Editing a nanobody against RadC

The binder covers a mostly helical patch of the DNA repair protein RadC from Desulfovibrio, where leucine and methionine side chains lie among charged and polar ones. Every structure and binding effect described here is computed, and none is measured.

The target sequence, possibly one domain of the protein: MARHAAAPLLQGKEIATPQAVAEMARARLAGSQQEECWLAMVNAGNRLMAWERLRQGNVESVPLLPRDVLEPALRYKASGIILVHNHPGGQTRPSQPDIIFTNTVRELAVNMGLRFLDHVIVTDNGCYSICQCRHL

The starting nanobody: QVQLVESGGGLVRPGGSLRLSCAASGSISSFFDVGWYRQAPGKQRELVARILDSGFINYADSVKGRFTISRDNAKNAVYLQMNSLKPEDTAVYYCNAIKALGRVYSYWGQGTQVTVSS

Co-folded model of the target and the binder:
């Protein structure tokens, strides 16, 4: 597996599709033994504005809440968001809690005028789009 | 179940001020956010200002520095102080509240007219 942990994230030159964000995130999270949750924030042209870590396993003991996703998006004045997390055990299938959290964040985003583009699970074995219900 | 009622709209000259109030019939302490939107004739409804349950406040660029949103949980009320009003602020102003309790619910008031005109 090629390692790209130090490479700049898209640098605003590419369209940050769910596929592109998943590929970048997989490279950054390769070999990680901790569940991390990241937020990609895009402008109206779907170019990446910011990439922010929301959760790192044993560093943060409190649950990740929908406002932890949405406040950064509002702070950066994002037009849309892509949520990303890894499963260190290699399982790409979303858990029921993953699905419930995704649905809550998506509904809140829509009601707040923010586009929710996807929630992607990344592993060493592949990537899964929760919103498209398919492997990427 | 939750009713929102706006008041405080009216006619005002450019440069004037108005204070909008939104009274909620139920407890607002559990709302994810509360805020104000506006809609001018022929335009889409747009955000003016919102407050999240954390206290984070988000303003539209067009009103930042002129409008101030606040909330009073004890009175179940949300306020919008509008200063330095301009003709382009003319719109119907709507109170909105979002509740996330198992499901996401969005509540809207019926609106109050603000007209800024010579």
């Amino acid at each position: 597996m090629a390692r790209h942990a130090a490479a700049p994230l898209l640098q605003g030159k590419e369209i940050a599709t769910p596929q592109a964000v998943a590929e970048m995130a997989r490279a950054r999270l390769a070999g990680s033994q901790q569940e991390e949750c990241w937020l990609a924030m895009v402008n109206a042209g779907n170019r990446l504005m910011a990439w922010e870590r929301l959760r790192q396993g044993n560093v943060e003991s409190v649950p990740l809440l929908p406002r932890d996703v949405l406040e950064p998006a509002l702070r950066y004045k994002a037009s849309g968001i892509i949520l990303v997390h890894n499963h260190p055990g290699g399982q790409t299938r979303p858990s029921q809690p993953d699905i419930i959290f995704t649905n809550t964040v998506r509904e809140l985003a829509v009601n707040m005028g923010l586009r929710f583009l996807d929630h992607v699970i990344v592993t060493d074995n592949g990537c899964y789009s929760i919103c498209q219900c398919r492997h990427l | 179940q939750v009713q929102l009622v706006e008041s405080g709209g009216g006619l005002v000259r450019p440069g004037g001020s108005l204070r909008l109030s939104c009274a909620a019939s139920g407890s607002i302490s559990s709302f994810f956010d509360v805020g104000w939107y506006r809609q001018a004739p022929g335009k889409q409804r747009e955000l003016v200002a919102r407050i999240l349950d954390s206290g984070f406040i988000n303003y539209a660029d067009s009103v930042k520095g002129r409008f101030t949103i606040s909330r009073d949980n004890a009175k179940n009320a949300v306020y919008l102080q509008m200063n330095s009003l301009k003709p382009e602020d003319t719109a119907v102003y709507y109170c909105n509240a979002i509740k996330a309790l198992g499901r996401v619910y969005s509540y809207w008031g019926q609106g109050t007219q603000v007209t800024v005109s010579s």

Numbering runs sequentially along each chain and follows no antibody scheme. The patch takes in the target's P66 to R75 and T104 to M112, with K77 in an adjoining loop. All edits are to the binder. Each variant is built from and compared with the reference, the best design so far, which is initially the starting nanobody.

Q: In D33I+R103K, D33 in CDR1 grazes the target's M112, and R103 in CDR3 has no lasting contact. Would these edits make the predicted complex more or less stable?

A: More stable, and this variant becomes the reference. I33 rests against M112, which the binder's F32 stops touching, while K103 stays free. Removing a charge beside a greasy methionine plausibly helps, though neither edit is tested alone.

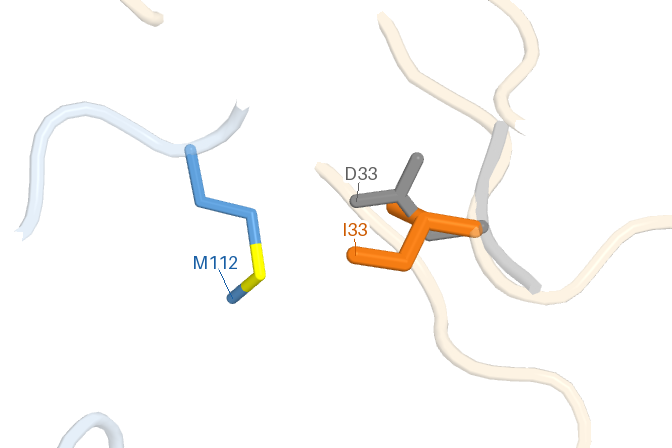
D33I beside the target's M112, with the old side chain gray, the new one orange and target residues blue. Only one of the repeated predictions is pictured each time, with dashes for its possible hydrogen bonds; some don't hold up in repeat predictions, and the text doesn't count them.

Q: F32L+D53A changes a CDR1 ring lying against the target's R67, L70 and L108, and a CDR2 aspartate that forms a salt bridge with R67. Does this help or harm predicted binding?

A: It harms it, and the reference stands. L32 keeps R67 and L108 but misses L70, A53 loses the salt bridge, and the binder's I98 parts from the target's N111. Both the reduced nonpolar cover and the missing charge pair could contribute.

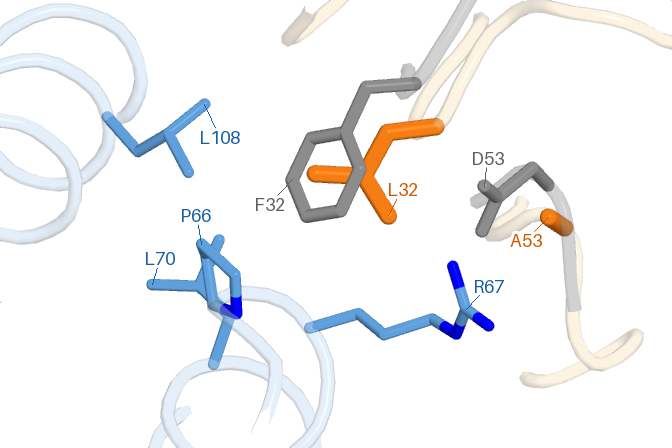
F32L+D53A with the target's P66, R67, L70 and L108.

Q: I98V+S106K alters two CDR3 residues: I98 presses against the target's N111, and S106 only brushes it. In the model, does the complex tighten or loosen?

A: The modelled complex loosens, so neither edit is kept. V98 only skims the target's L108 and N111, while K106 now leans on N111. Valine is one carbon smaller than isoleucine, and the lysine's contact may not make up for the lost reach.

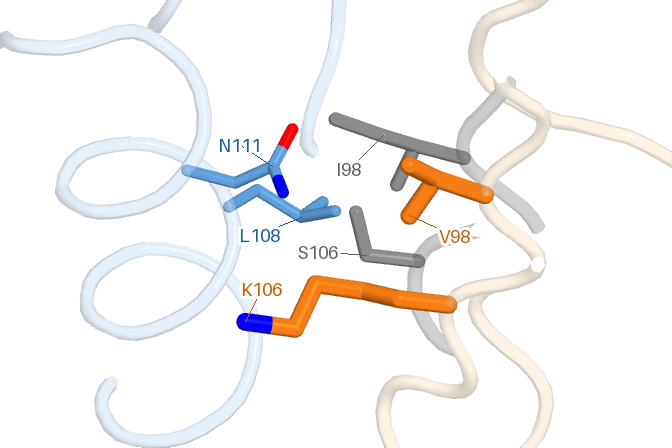
I98V+S106K with the target's L108 and N111.

Q: F56 in CDR2 covers the target's E71, L74 and R75, and V104 in CDR3 sits against E107 and L108. What happens to predicted binding with F56N+V104L?

A: It likely drops sharply, and the variant is set aside. The model cannot place this binder reliably, so there are no new contacts to read. Asparagine lacks the ring's broad nonpolar face, and leucine may be too long for the valine's spot.

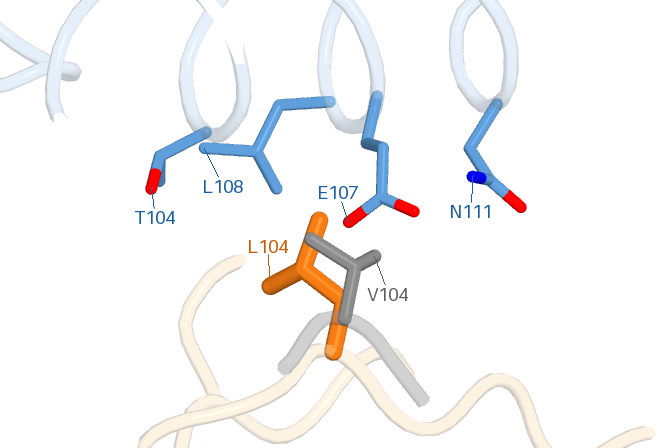
V104L overlaid on the reference pose, near the target's T104, E107, L108 and N111.

Q: In F31L+I57T+I98L, F31 in CDR1 and I57 in CDR2 have no persistent target contact, while I98 meets the target's N111. How is this variant predicted to compare with the reference?

A: It probably outperforms the reference, and it takes over that role. L98 reaches the target's L108 as well as N111, although the binder's L52 loses L74. L31 and T57 stay off the target. Leucine branches farther from the backbone than isoleucine, which may let it meet L108, but the three edits share the credit.

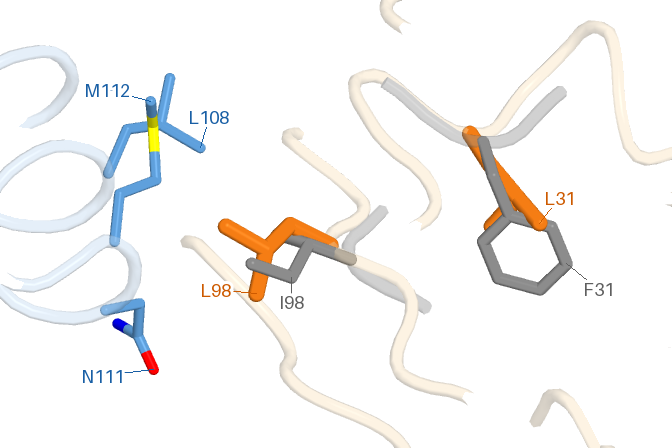
I98L and F31L, with the target's L108, N111 and M112.

Q: R50H+F56M+L98M changes R50 in CDR2, which lies against the target's M112 and hydrogen bonds to its backbone. It also changes F56, over E71, L74 and R75, and L98, against L108 and N111. Would the variant be expected to bind any differently?

A: Yes, far more weakly in the prediction, and it is discarded. No dependable arrangement of the complex emerges. Histidine lacks arginine's reach, and flexible methionines may fill the other two sites less well than a ring and a branched chain.

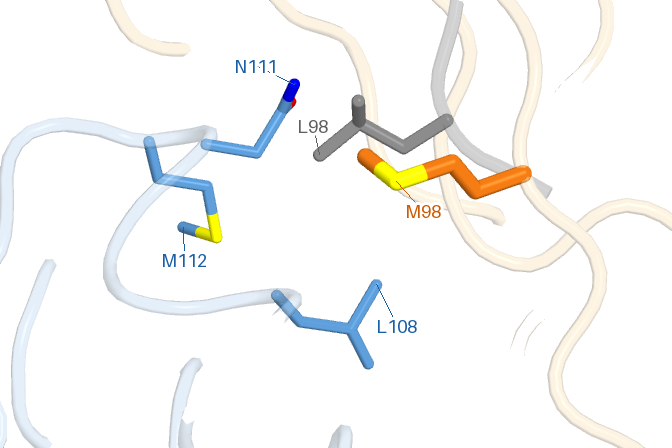
L98M with the target's L108, N111 and M112.

Q: R50E+F56W+N58G lies wholly in CDR2, where R50 holds the target's M112, F56 spans E71, L74 and R75, and N58 just reaches L74. Would the modelled complex be more or less stable?

A: Much less stable, with no trustworthy placement, so the reference remains. Glutamate cannot donate arginine's hydrogen bond, tryptophan may be too wide for the phenylalanine's site, and glycine adds flexibility. Any of these could be responsible.

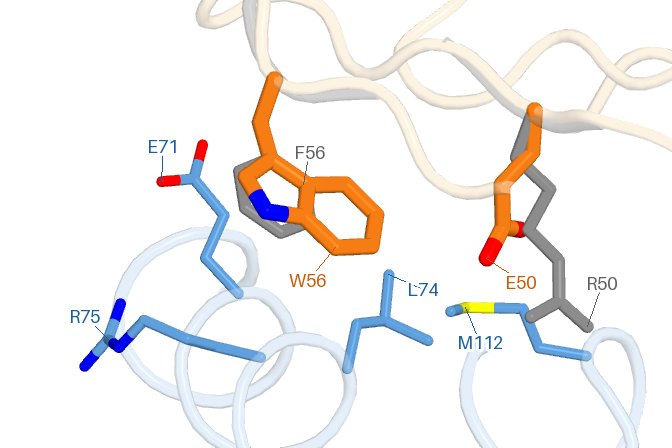
F56W and R50E overlaid on the reference pose, near the target's E71, L74, R75 and M112.

Q: D53 pairs with the target's R67, and L98 rests on L108 and N111. Does D53E+L98P help or harm predicted binding?

A: It harms it badly, and neither edit goes forward. The model finds no convincing complex. Glutamate keeps the charge but moves it outward, while proline removes leucine's reach and constrains the backbone at the base of CDR3. Proline looks the harsher change, though that is an inference.

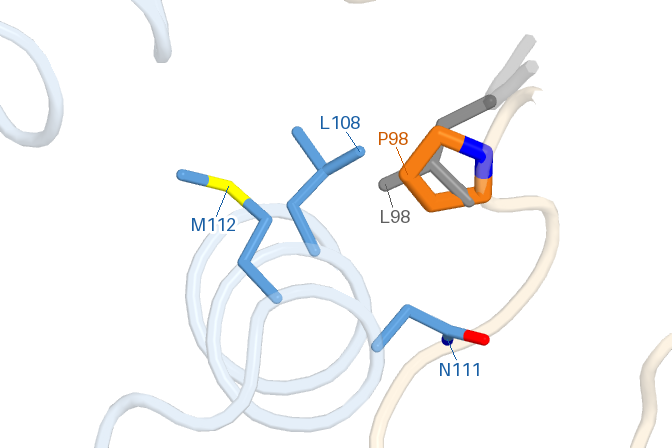
L98P overlaid on the reference pose, near the target's L108, N111 and M112.

Q: N58W+V104K replaces N58, in faint contact with the target's L74, and V104, which sits against E107 and L108 and hydrogen bonds to E107 through its backbone. Does the modelled complex tighten or loosen?

A: It loosens greatly in the model, and the reference holds. The binder's position becomes uncertain. Lysine might seem a partner for E107, but it also brings charge and length next to the nonpolar L108, and tryptophan adds considerable bulk near L74.

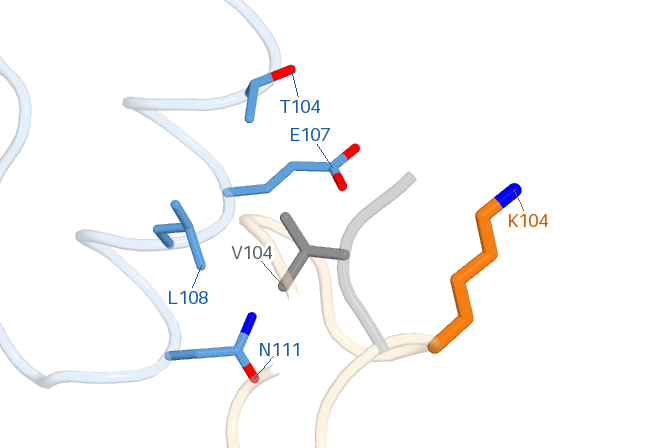
V104K overlaid on the reference pose, near the target's T104, E107, L108 and N111.

Q: R50 contacts both the side chain and backbone of the target's M112, while V104 adjoins E107 and L108. What happens to predicted binding with R50Y+V104L?

A: It likely falls steeply, and this variant is dropped without yielding a reliable structure. A rigid tyrosine may be unable to follow arginine's path to M112. V104L has now accompanied large predicted losses with different partners, which casts suspicion on it without isolating it.

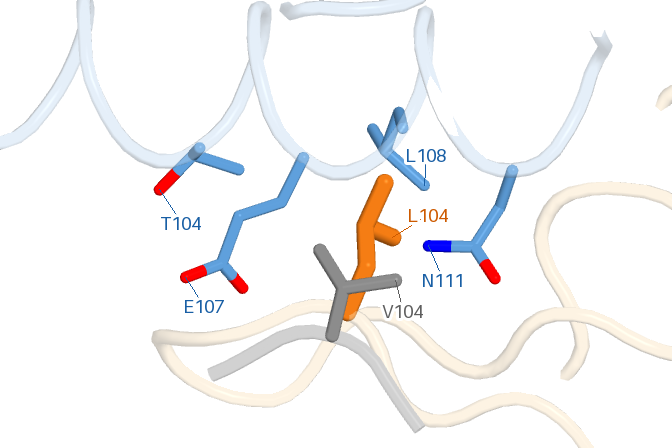
V104L superimposed on the reference pose, beside the target's T104, E107, L108 and N111.

Q: L52Y+L98I changes L52 in CDR2, which touches the target's E71, and L98, which touches L108 and N111. How does the model rate it against the reference?

A: It probably underperforms by a wide margin and is not retained. The model cannot settle on a binding position. Earlier designs dock with isoleucine at 98, so the likelier cause is tyrosine crowding the space near E71.

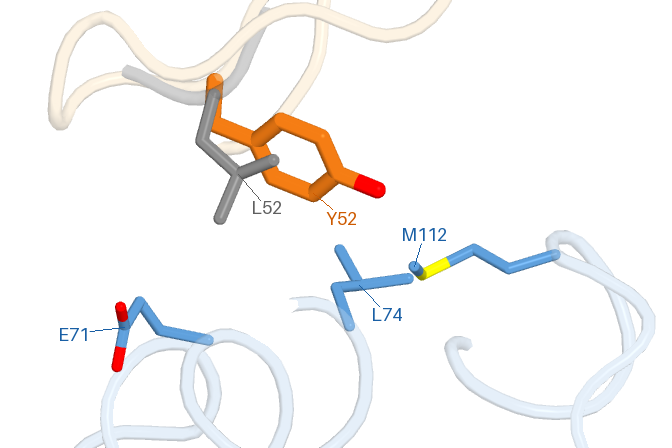
L52Y with the target's E71, L74 and M112.

Q: S54 in CDR2 hydrogen bonds to the target's E71, and F56 lies across E71, L74 and R75. Would S54N+F56L be predicted to bind any differently?

A: Yes, much more weakly by prediction, leaving the reference in place. The docking is too uncertain to interpret. Asparagine can donate a hydrogen bond but needs more room than serine, and leucine is nonpolar but lacks the flat face that probably suits this stretch of helix.

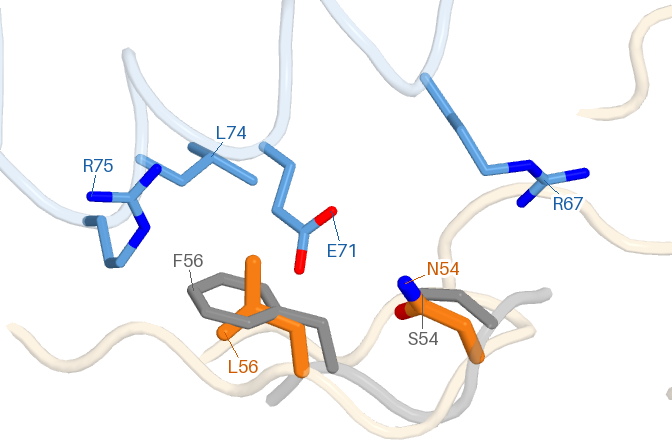
F56L and S54N with the target's R67, E71, L74 and R75.

Q: In F32R+K103N+S106Q, F32 nestles among the target's P66, R67, L70 and L108, while K103 grazes E107 and S106 grazes N111. Would the computed complex be more or less stable?

A: Far less stable, and the edits are abandoned. No credible bound structure results. F32R is the natural suspect, since it puts a positive charge among nonpolar side chains and beside R67, but the other edits cannot be cleared.

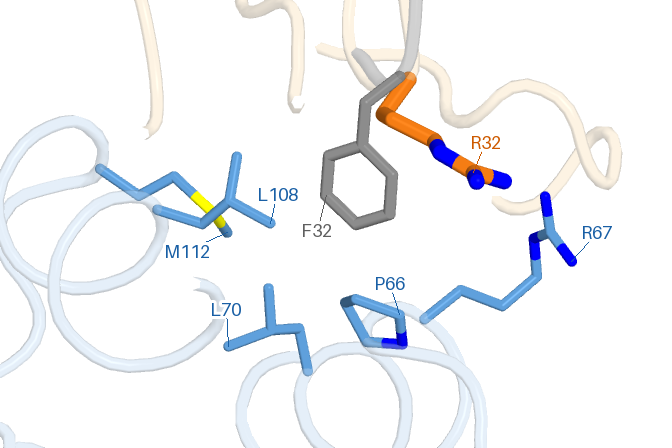
F32R overlaid on the reference pose, near the target's P66, R67, L70, L108 and M112.

Q: N58 and K103 lightly touch the target's L74 and E107 respectively, and Y105 in CDR3 has no regular contact. Does N58E+K103G+Y105S help or harm predicted binding?

A: It harms it severely, so the reference is unchanged. The binder adopts a different pose, in which none of the new residues keeps hold of the target. The old contacts do not explain so large an effect; a change in CDR3 shape is one possibility.

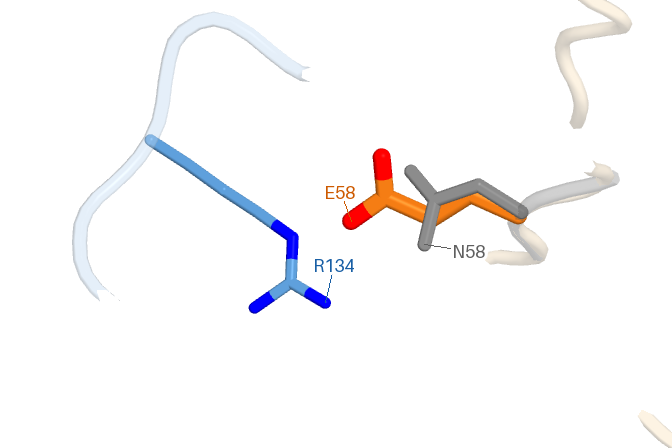
N58E and the target's R134, with the reference binder laid onto the variant's pose.

Q: F32Y+D53K+N58Y alters F32, against the target's P66, R67, L70 and L108, along with D53, paired with R67, and N58, at the edge of L74. Does the modelled complex tighten or loosen?

A: The model has it loosening drastically, with no well-defined placement, and nothing is carried forward. Lysine would turn attraction to R67 into repulsion. The tyrosines add a hydroxyl in largely nonpolar surroundings at 32 and bulk at 58, which may also matter.

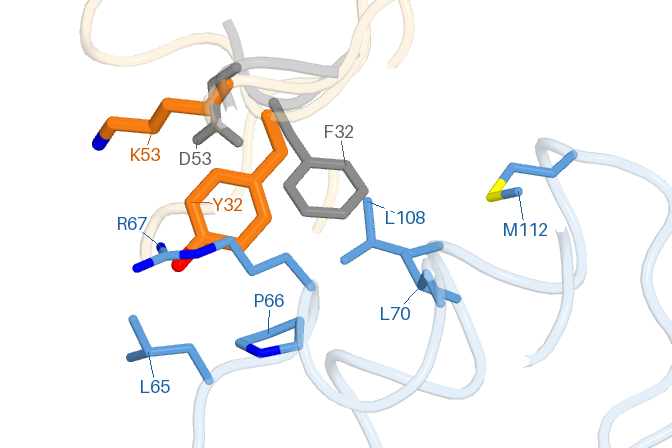
F32Y and D53K with the target's L65, P66, R67, L70, L108 and M112.

Q: I33 leans on the target's M112, and L101 in CDR3 has no sustained contact. What happens to predicted binding with I33A+L101T?

A: It likely goes up, and this variant becomes the reference. Neither A33 nor T101 stays in touch with the target, but the binder's F32 and L98 now reach M112, and its L52 regains L74. Alanine may leave room for these neighbors to close in while, like isoleucine, avoiding the original aspartate's charge. The share due to L101T is unknown.

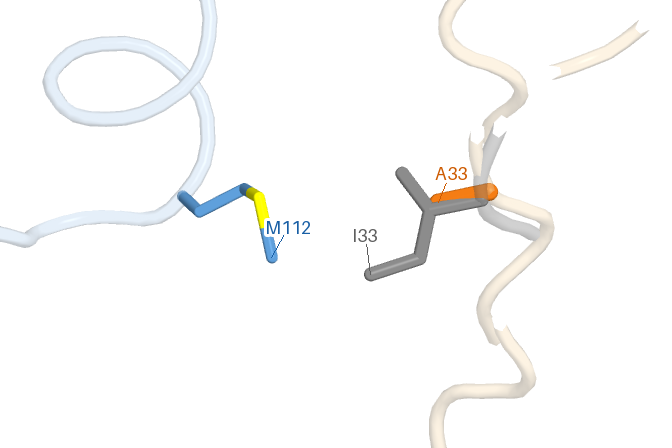
I33A beside the target's M112.

Q: S54Q+G102F changes S54, hydrogen bonded to the target's E71, and G102 in CDR3, which skirts T104. How is it expected to compare with the reference?

A: It probably falls far short and is passed over. The predicted placement is unreliable. Glutamine may overshoot serine's short bond to E71, while phenylalanine could crowd the target's T104 or disturb a turn that needs glycine.

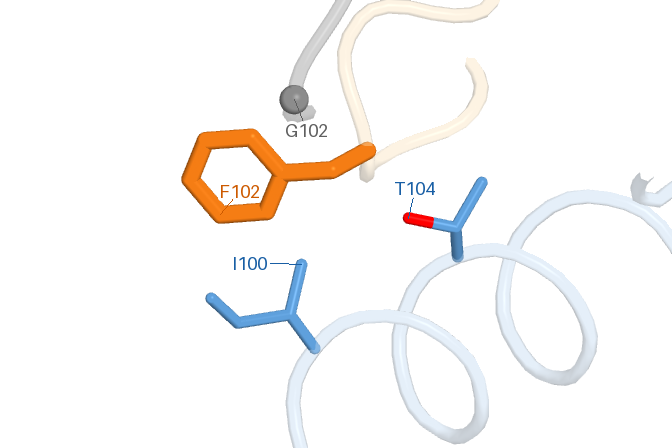
G102F overlaid on the reference pose, near the target's I100 and T104.

Q: In R50Q+L52G+S106P, R50 rests on the target's M112, L52 contacts E71 and L74, and S106 brushes N111. Would the modelled binding be any different?

A: Yes, it is predicted to be far weaker, and the reference stays. The model gives no secure docking. Glutamine shortens the reach toward M112, glycine removes the side chain covering L74, and proline may distort CDR3.

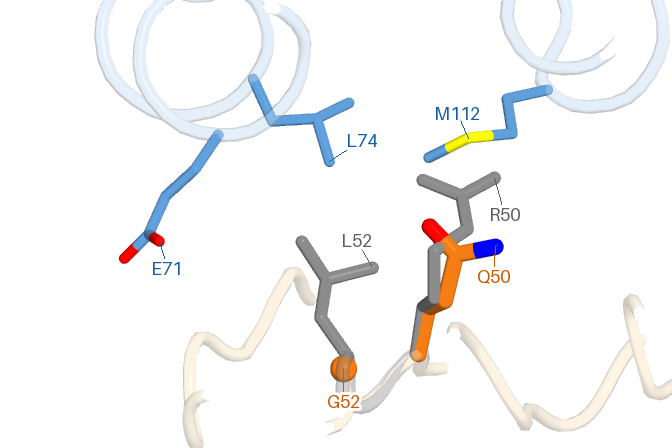
L52G and R50Q overlaid on the reference pose, near the target's E71, L74 and M112.

The best design overall is the I33A+L101T variant, which differs from the start by F31L+D33A+I57T+I98L+L101T+R103K. It is predicted to bind far better than the starting nanobody, and its interface is modelled with confidence.

Its sequence: QVQLVESGGGLVRPGGSLRLSCAASGSISSLFAVGWYRQAPGKQRELVARILDSGFTNYADSVKGRFTISRDNAKNAVYLQMNSLKPEDTAVYYCNALKATGKVYSYWGQGTQVTVSS

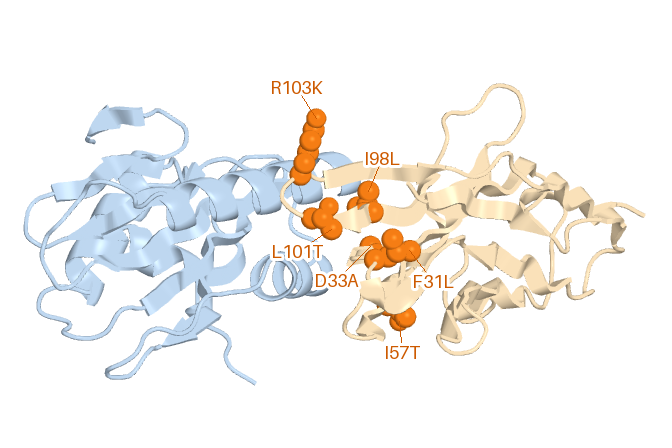
The whole final complex, with the target pale blue, the binder pale orange and side chains that differ from the start as orange spheres.

The predictions favor close nonpolar cover of the target's L70, L108 and M112. The binder supplies this with phenylalanine at 32, which also meets P66 and R67, and leucine at 98, which spans L108, N111 and M112. A100 and a compact V104 add to the cover of L108, and the V104 backbone hydrogen bonds to E107. Position 33 fares best uncharged and small.

Around the target's E71, L74 and R75, the predictions favor the original CDR2 residues: leucine at 52, phenylalanine at 56 and a short hydrogen bond donor, serine, at 54. They also favor keeping arginine at 50 against M112 and aspartate at 53 opposite R67. The framework's D61 pairs with the target's K77, though no variant tests it.

The predictions argue against positive charge facing R67, longer side chains at 54 and 104, replacing either interface phenylalanine, and proline in CDR3. Because every variant combines edits, these preferences are inferred from groups of changes rather than established one residue at a time.